# Fitting a nanobody to a porin's β-sheet

A glutamate juts from a β-sheet of this Enterobacteriaceae porin, placing a negative charge among aromatic rings and small side chains. Our binder, a nanobody, lies across that mixed surface.

Target sequence: KSSIYSTKPNKTQNFEAVLQYQFDFGLRPSIGYSYSKALDVAGYKDSDRLNYIEIGTWYYFNKNMNVYTAYQINLLDKSDYVLAHGLNTDDQLAVGIVYQF

Starting nanobody: QVQLVESGGGMVQPGGSLRLSCAASGFAIIQYHMSWVRRAPGKGPEWVSTIRALFGGTSYAESVEGRFTISRDNAKNTLYLQMNSLKPEDTALYYCAKAPDPYYHYEYDYWGQGTQVTVSS

The two are predicted to dock like this:
């Protein structure tokens, strides 16, 4: 773990895990899970705020350029809390190119 | 290399507004979770808000929800925090923070120098 600092939202329970590997030839497959529950929220019982699996793949041509695709499998149920806060419950797909000098 | 430079802090009366900026270089902000974290005098770091990599979903600490808005401009590679209805308890040094990969929301590998926000009458 090379993180300098970590902080978390007050009154939450969180779990995150990731498995990924950067191959020398440029490919980086990954799979991760993120979960967060808000505690003691006014007007609501303890409520899930994040619950998803994300599968992603990056390909690095060099230090300045990569392409990526990622798919988020959203497991978050539409609770009153989720609806009131406009939280996303749909799966999502991202595809993109990064080019930075 | 990776650099984060915060700006836009200042002194403001309760109920006032400020907009913080964080100019990023050395990486594309769309590829990482980006967060605002604040540190009040004599206290440890407190998470304020995060905008998620790629998909752009936002989240806020309960204490600022409804008052603060995180956003980013991918073309300018800049992160923003719009702070409205400021209260004295929002007084703190505000840091822009970059996550090391797209899965961890609350771990950071780089921080800026911070920009001071002071809310007092």
């Amino acid at each position: 773990k090379s993180s300098i600092y970590s902080t978390k939202p007050n009154k939450t329970q969180n779990f995150e895990a990731v498995l990924q590997y950067q191959f020398d030839f440029g490919l980086r497959p990954s799979i991760g899970y993120s979960y967060s529950k808000a505690l003691d929220v006014a007007g609501y019982k303890d409520s899930d705020r994040l619950n998803y699996i994300e599968i992603g793949t990056w390909y690095y041509f060099n230090k300045n350029m990569n392409v990526y695709t990622a798919y988020q499998i959203n497991l978050l149920d539409k609770s009153d809390y989720v609806l009131a806060h406009g939280l996303n419950t749909d799966d999502q797909l991202a595809v993109g190119i990064v080019y930075q000098f | 290399q990776v650099q984060l430079v915060e700006s836009g802090g200042g002194m403001v009366q309760p109920g006032g507004s400020l907009r913080l900026s964080c100019a990023a270089s050395g990486f594309a902000i769309i590829q990482y979770h980006m967060s605002w974290v604040r540190r009040a005098p004599g206290k440890g770091p407190e998470w304020v808000s995060t905008i998620r990599a790629l998909f752009g979903g936002t989240s806020y600490a309960e204490s600022v929800e409804g008052r603060f808005t995180i956003s980013r401009d991918n073309a300018k590679n800049t992160l923003y925090l719009q702070m409205n209805s400021l209260k004295p308890e929002d007084t703190a040094l505000y840091y822009c923070a970059k996550a090391p990969d797209p899965y961890y929301h609350y771990e950071y590998d780089y921080w800026g120098q911070g920009t001071q926000v002071t809310v007092s009458s």

Nothing here is measured experimentally; structures and binding effects alike are computational predictions. Numbering runs sequentially along each chain, without an antibody scheme. Each trial makes substitutions in the parent, the best design so far.

## CDR2 and its neighboring loops

Problem: The binder's F55 rests against target E54, A70, Q72, Q92, L93 and A94. Its Y106 pairs backbones with target T7 and touches P9. What would you expect F55Y/Y106R to do to binding?

Solution: Weaken it, the prediction says, and no reliable pose emerges. Burying a hydroxyl or losing the ring at 106 could be responsible.

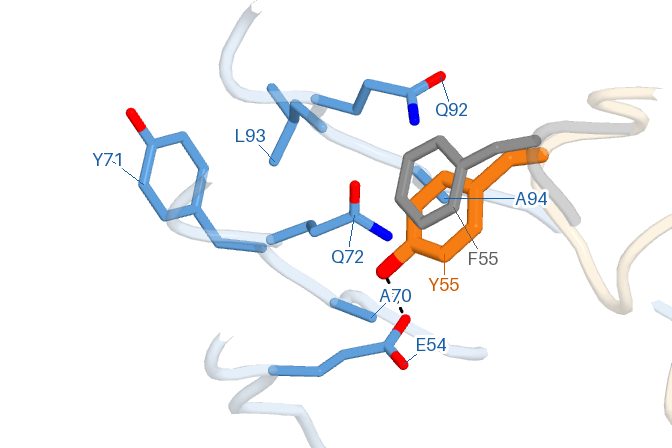
F55Y near target E54, A70 and Q92, with the old side chain gray, the new orange and the target blue. The close-ups each come from a single predicted structure, whose polar contacts are dashed; the description keeps to bonds found in a majority of the models.

Problem: Binder Q31 hydrogen-bonds to target N66 and touches Y68 and V98, while binder R52 leans on target Y52. How would you rate Q31F/R52W?

Solution: Most likely very harmful. The model cannot place the binder confidently, perhaps because large rings fit poorly where flexible polar chains sat.

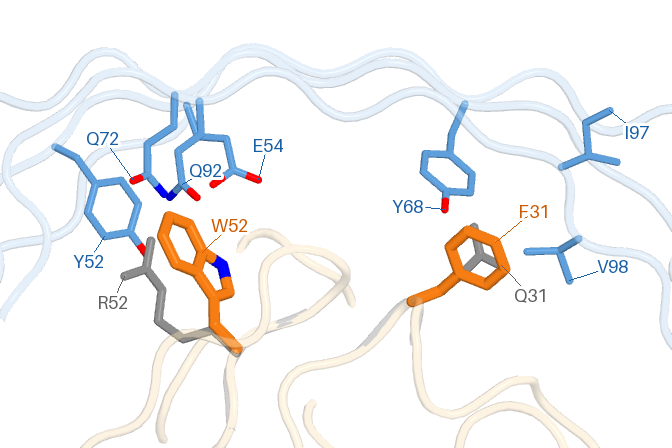
Q31F/R52W laid onto the parent's pose, near target Y52, Y68 and V98.

Problem: Imagine F55P/P100R, replacing the binder's ring over target A70 and A94 and a CDR3 proline with no steady contact. How would affinity compare?

Solution: Predicted affinity is far lower, with no dependable pose. Proline at 55 removes the aromatic surface and may distort CDR2, though the arginine could contribute.

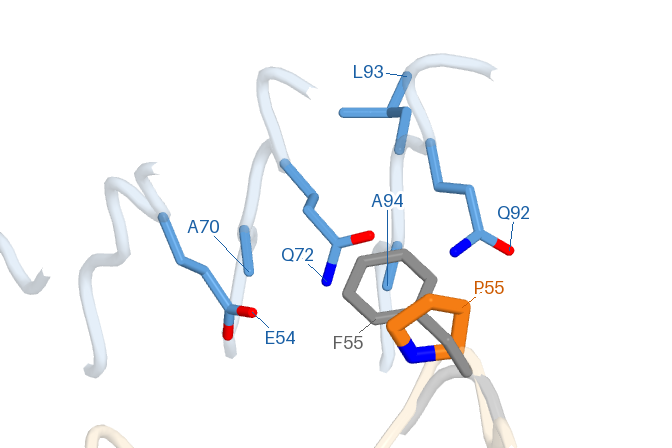
F55P laid onto the parent's pose, near target E54, A70 and A94.

Problem: Is F55L, which offers the same target patch another hydrophobic side chain, an upgrade?

Solution: No, it is a large predicted downgrade, and the pose becomes uncertain. Hydrophobicity alone seems insufficient without phenylalanine's reach and flat face.

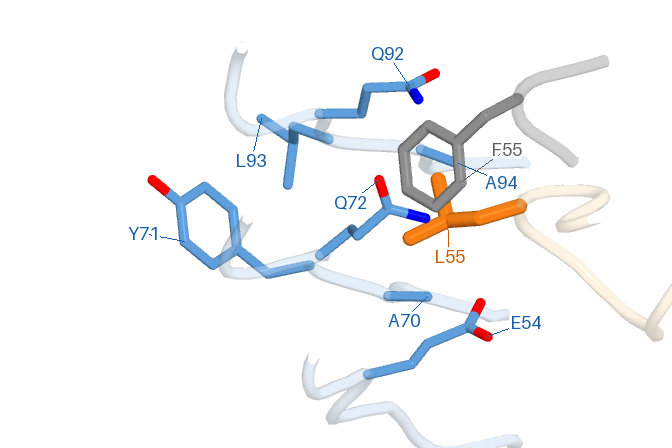
F55L beside target A70, Q72 and A94.

Problem: Is F55L/P100L bad news? It changes that ring again, along with the binder's noncontacting P100.

Solution: Yes, predicted binding falls, though less steeply than with F55L alone. Without a trustworthy pose, contacts cannot explain the difference.

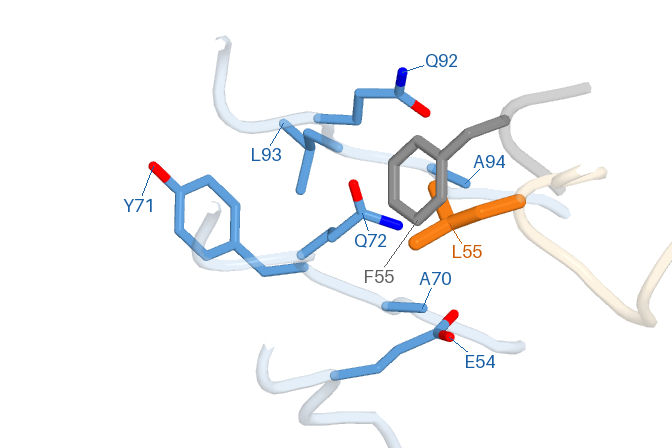
F55L beside target E54, Q92 and L93.

Problem: Binder G57, in CDR2, has no lasting target contact. What should G57I do to binding?

Solution: Strengthen it, according to the prediction. Isoleucine reaches target L50 and Y52, plausibly burying hydrophobic surface that glycine cannot cover. The pose shifts, and binder H105 loses its backbone hydrogen bond to target E16. G57I is carried forward.

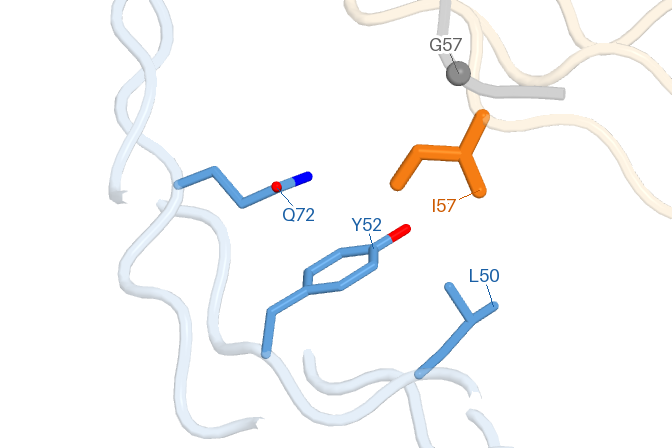
G57I with target L50, Y52 and Q72.

## CDR3 and CDR2 across the sheet

Problem: Binder F55 lies against target E54, and binder P102 against target R28 and W58. How does F55D/P102W rate?

Solution: Harmful, most likely. In a shifted pose, the tryptophan hydrogen-bonds to target Q20 and S30 and touches E54 and W58. However, the aspartate sits near target E54, and charge repulsion plus the missing ring may outweigh those gains.

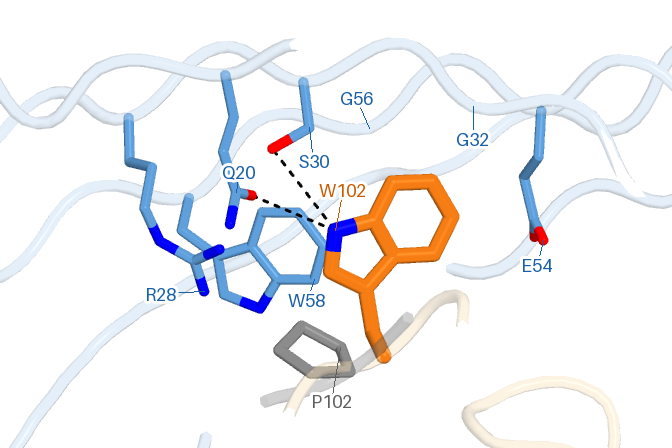
P102W among target Q20, S30, E54 and W58.

Problem: Suppose the only substitution is P100I, where the binder's proline still lacks a steady partner. How would affinity compare?

Solution: Computed affinity is roughly unchanged. Some contacts rearrange elsewhere, but isoleucine finds no partner either, which may explain the indifference. The parent stays.

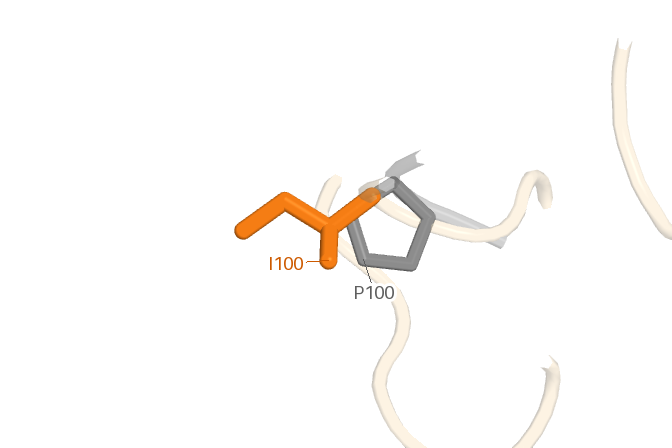
P100I, with no target residue close enough to draw.

Problem: Is F55N, putting a neutral amide in place of the ring beside target E54 and A94, an upgrade?

Solution: No, it is a steep predicted downgrade with no convincing pose. Asparagine carries no charge, so lost aromatic packing is the likelier cause.

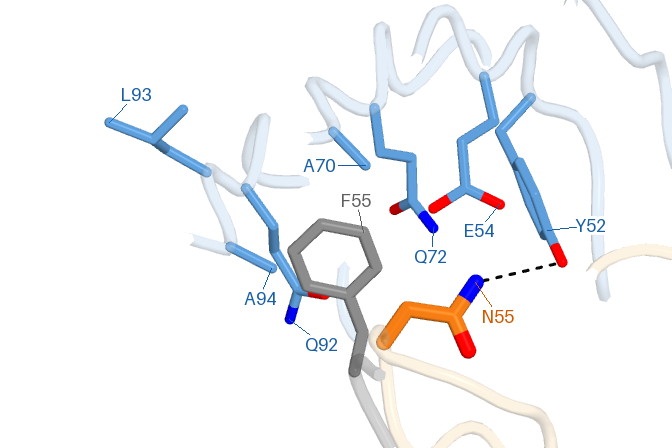
F55N near target E54, Q72 and A94.

Problem: Binder Y104 and H105 make no consistent target contact in this parent. Is Y104W/H105I bad news?

Solution: Neither good nor bad in the prediction, so the parent stands. The tryptophan meets target K1 and the isoleucine grazes target E16. As the pose shifts, gains and losses elsewhere may cancel.

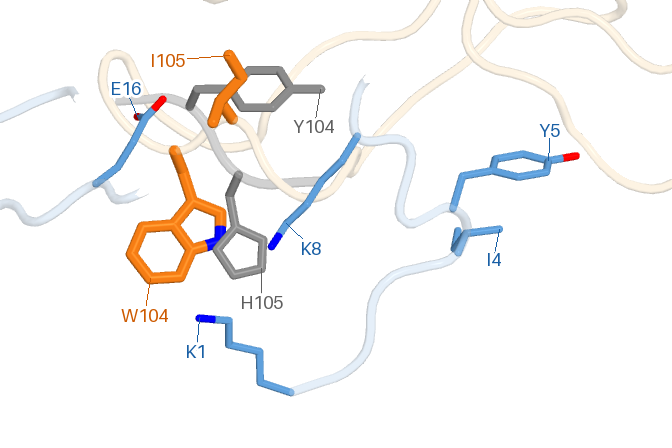
Y104W/H105I near target K1, Y5 and E16.

Problem: Binder F27 hydrogen-bonds through its backbone to target Q100. Binder Y103 touches target V18 and W58 and hydrogen-bonds to S30. What might F27Y/Y103N do?

Solution: Probably nothing to predicted binding, and neither is kept. The backbone bond survives a shift in pose, while asparagine retains target V18 and S30 and hydrogen-bonds to Q20, possibly offsetting the lost ring.

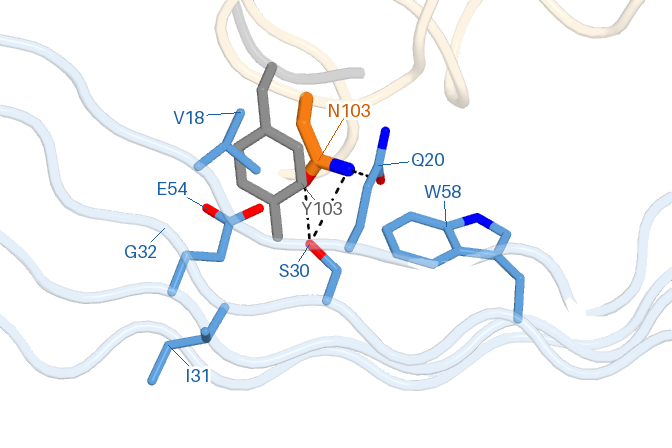
Y103N with target V18, Q20, S30 and W58.

Problem: How would you rate F55I, a branched replacement for the binder's ring over target A70 and A94?

Solution: Severely harmful, the model predicts, leaving the pose unresolved. Like leucine, isoleucine probably cannot reproduce the ring's broad contact.

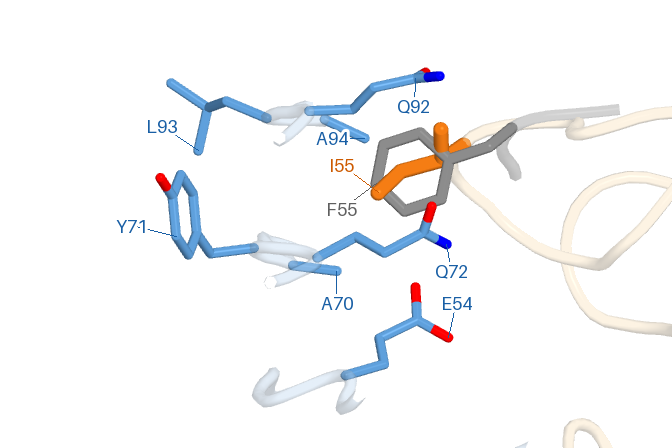
F55I beside target A70, Q92 and A94.

Problem: Binder R52 now forms a salt bridge with target E16 and hydrogen-bonds to S34 and Y52, while binder T58 has no stable contact. How would affinity compare after R52H/T58P?

Solution: Predicted affinity is higher. Histidine hydrogen-bonds to target E54, and the pose shifts, bringing binder framework residues V37 and W47 onto target T7. The shorter side chain may seat better, or proline may stiffen CDR2; this trial cannot separate them. Both join G57I in the parent.

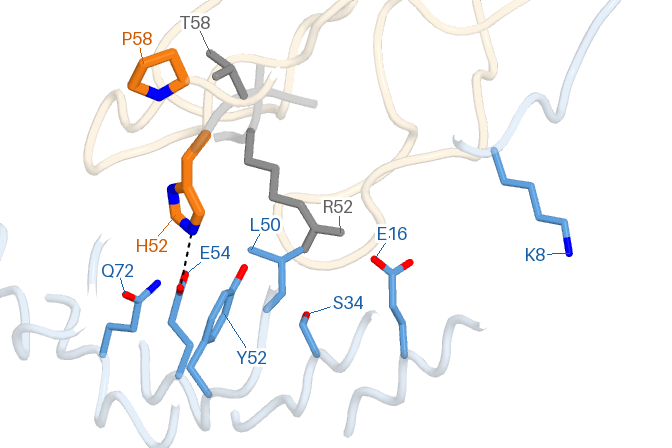
R52H/T58P near target E16, S34, Y52 and E54.

## Around the target's W58 and N66

Problem: Binder Q31 still hydrogen-bonds to target N66 and touches V98. Is Q31D an upgrade?

Solution: No, it is a major predicted downgrade, without a reliable pose. Aspartate is shorter and charged, so it may miss target N66 and be costly to bury beside V98.

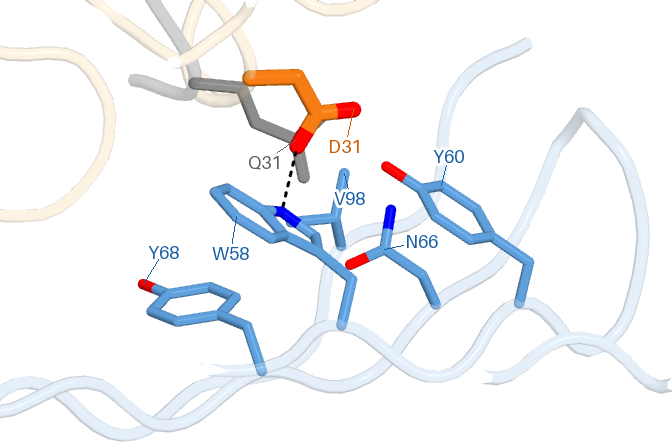
Q31D near target N66, Y68 and V98.

Problem: Binder L54 nestles against target W58 and Y68, and binder Y104 now touches target E16 and V18. Is L54G/Y104F bad news?

Solution: Yes, very bad for predicted binding, and no clear pose results. Glycine removes hydrophobic packing and may loosen CDR2, although the missing tyrosine hydroxyl could also matter.

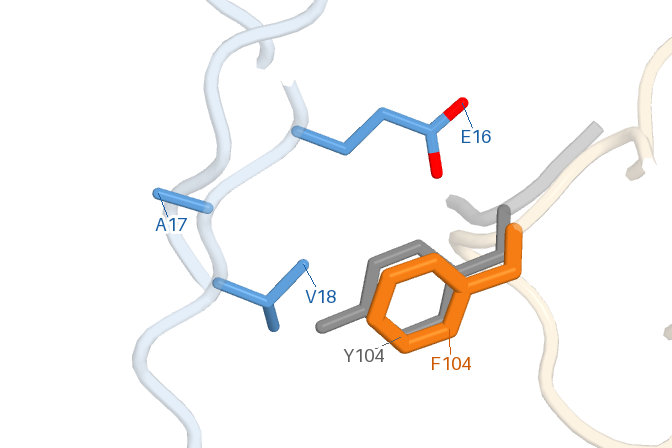
Y104F beside target E16, A17 and V18.

Problem: Binder A99 has no steady partner, and binder P102 rests on target W58. What would you expect from A99G/P102G?

Solution: Stronger binding is predicted, and both are kept. G99 still has no partner and G102 only brushes target E54, but binder Y104 gains target A17, while binder H105 and R39 hydrogen-bond to target S34 and the S3 backbone, respectively. A more flexible CDR3 may let other residues settle.

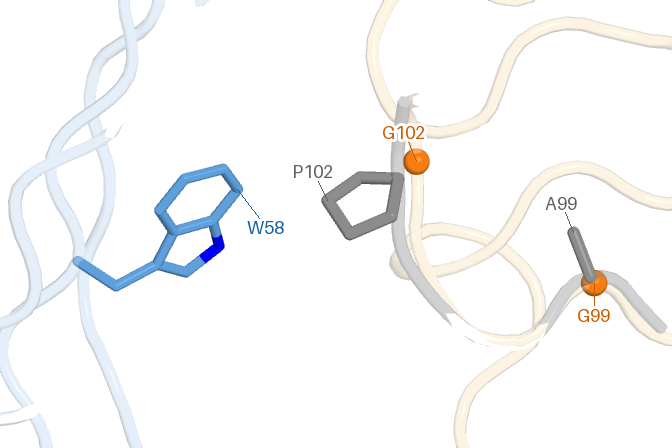
A99G/P102G with target W58.

## What this porin wants

The best design carries R52H/G57I/T58P/A99G/P102G and is predicted to bind far better than the start, in a confidently modelled pose.

Final nanobody: QVQLVESGGGMVQPGGSLRLSCAASGFAIIQYHMSWVRRAPGKGPEWVSTIHALFGIPSYAESVEGRFTISRDNAKNTLYLQMNSLKPEDTALYYCAKGPDGYYHYEYDYWGQGTQVTVSS

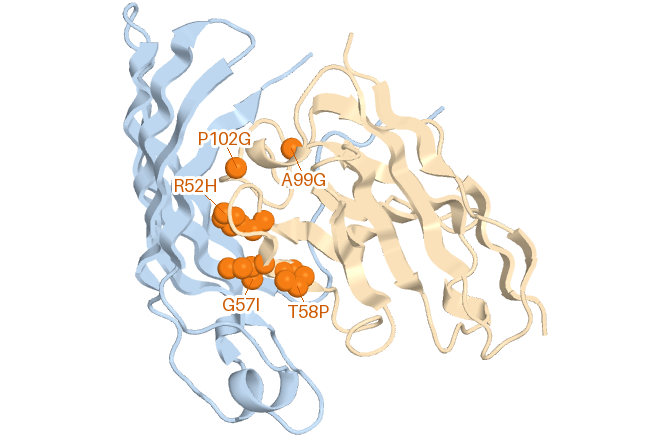
The final complex, with the target pale blue, the binder pale orange and substituted side chains as orange spheres.

Above all, the predictions favor phenylalanine at binder position 55, over target E54, A70 and A94. Every variant replacing it fares worse, and leucine, isoleucine and asparagine each do great damage alone. They also favor glutamine at 31, hydrophobic isoleucine at 57 (which ends up against target N88 and Q92) and, less certainly, leucine at 54 against target W58 and Y68.

Binder H52 with P58, and G99 with G102, are favored as pairs, with individual contributions unknown. Binder Y106 and Y108 pair backbones with the target's N-terminal loop in both the starting and final models, while positions 103 to 105 tolerate some substitutions.

The predictions argue against aspartate at 31 or 55, against large rings at 31 and 52 together, and against assuming that a new contact means tighter binding.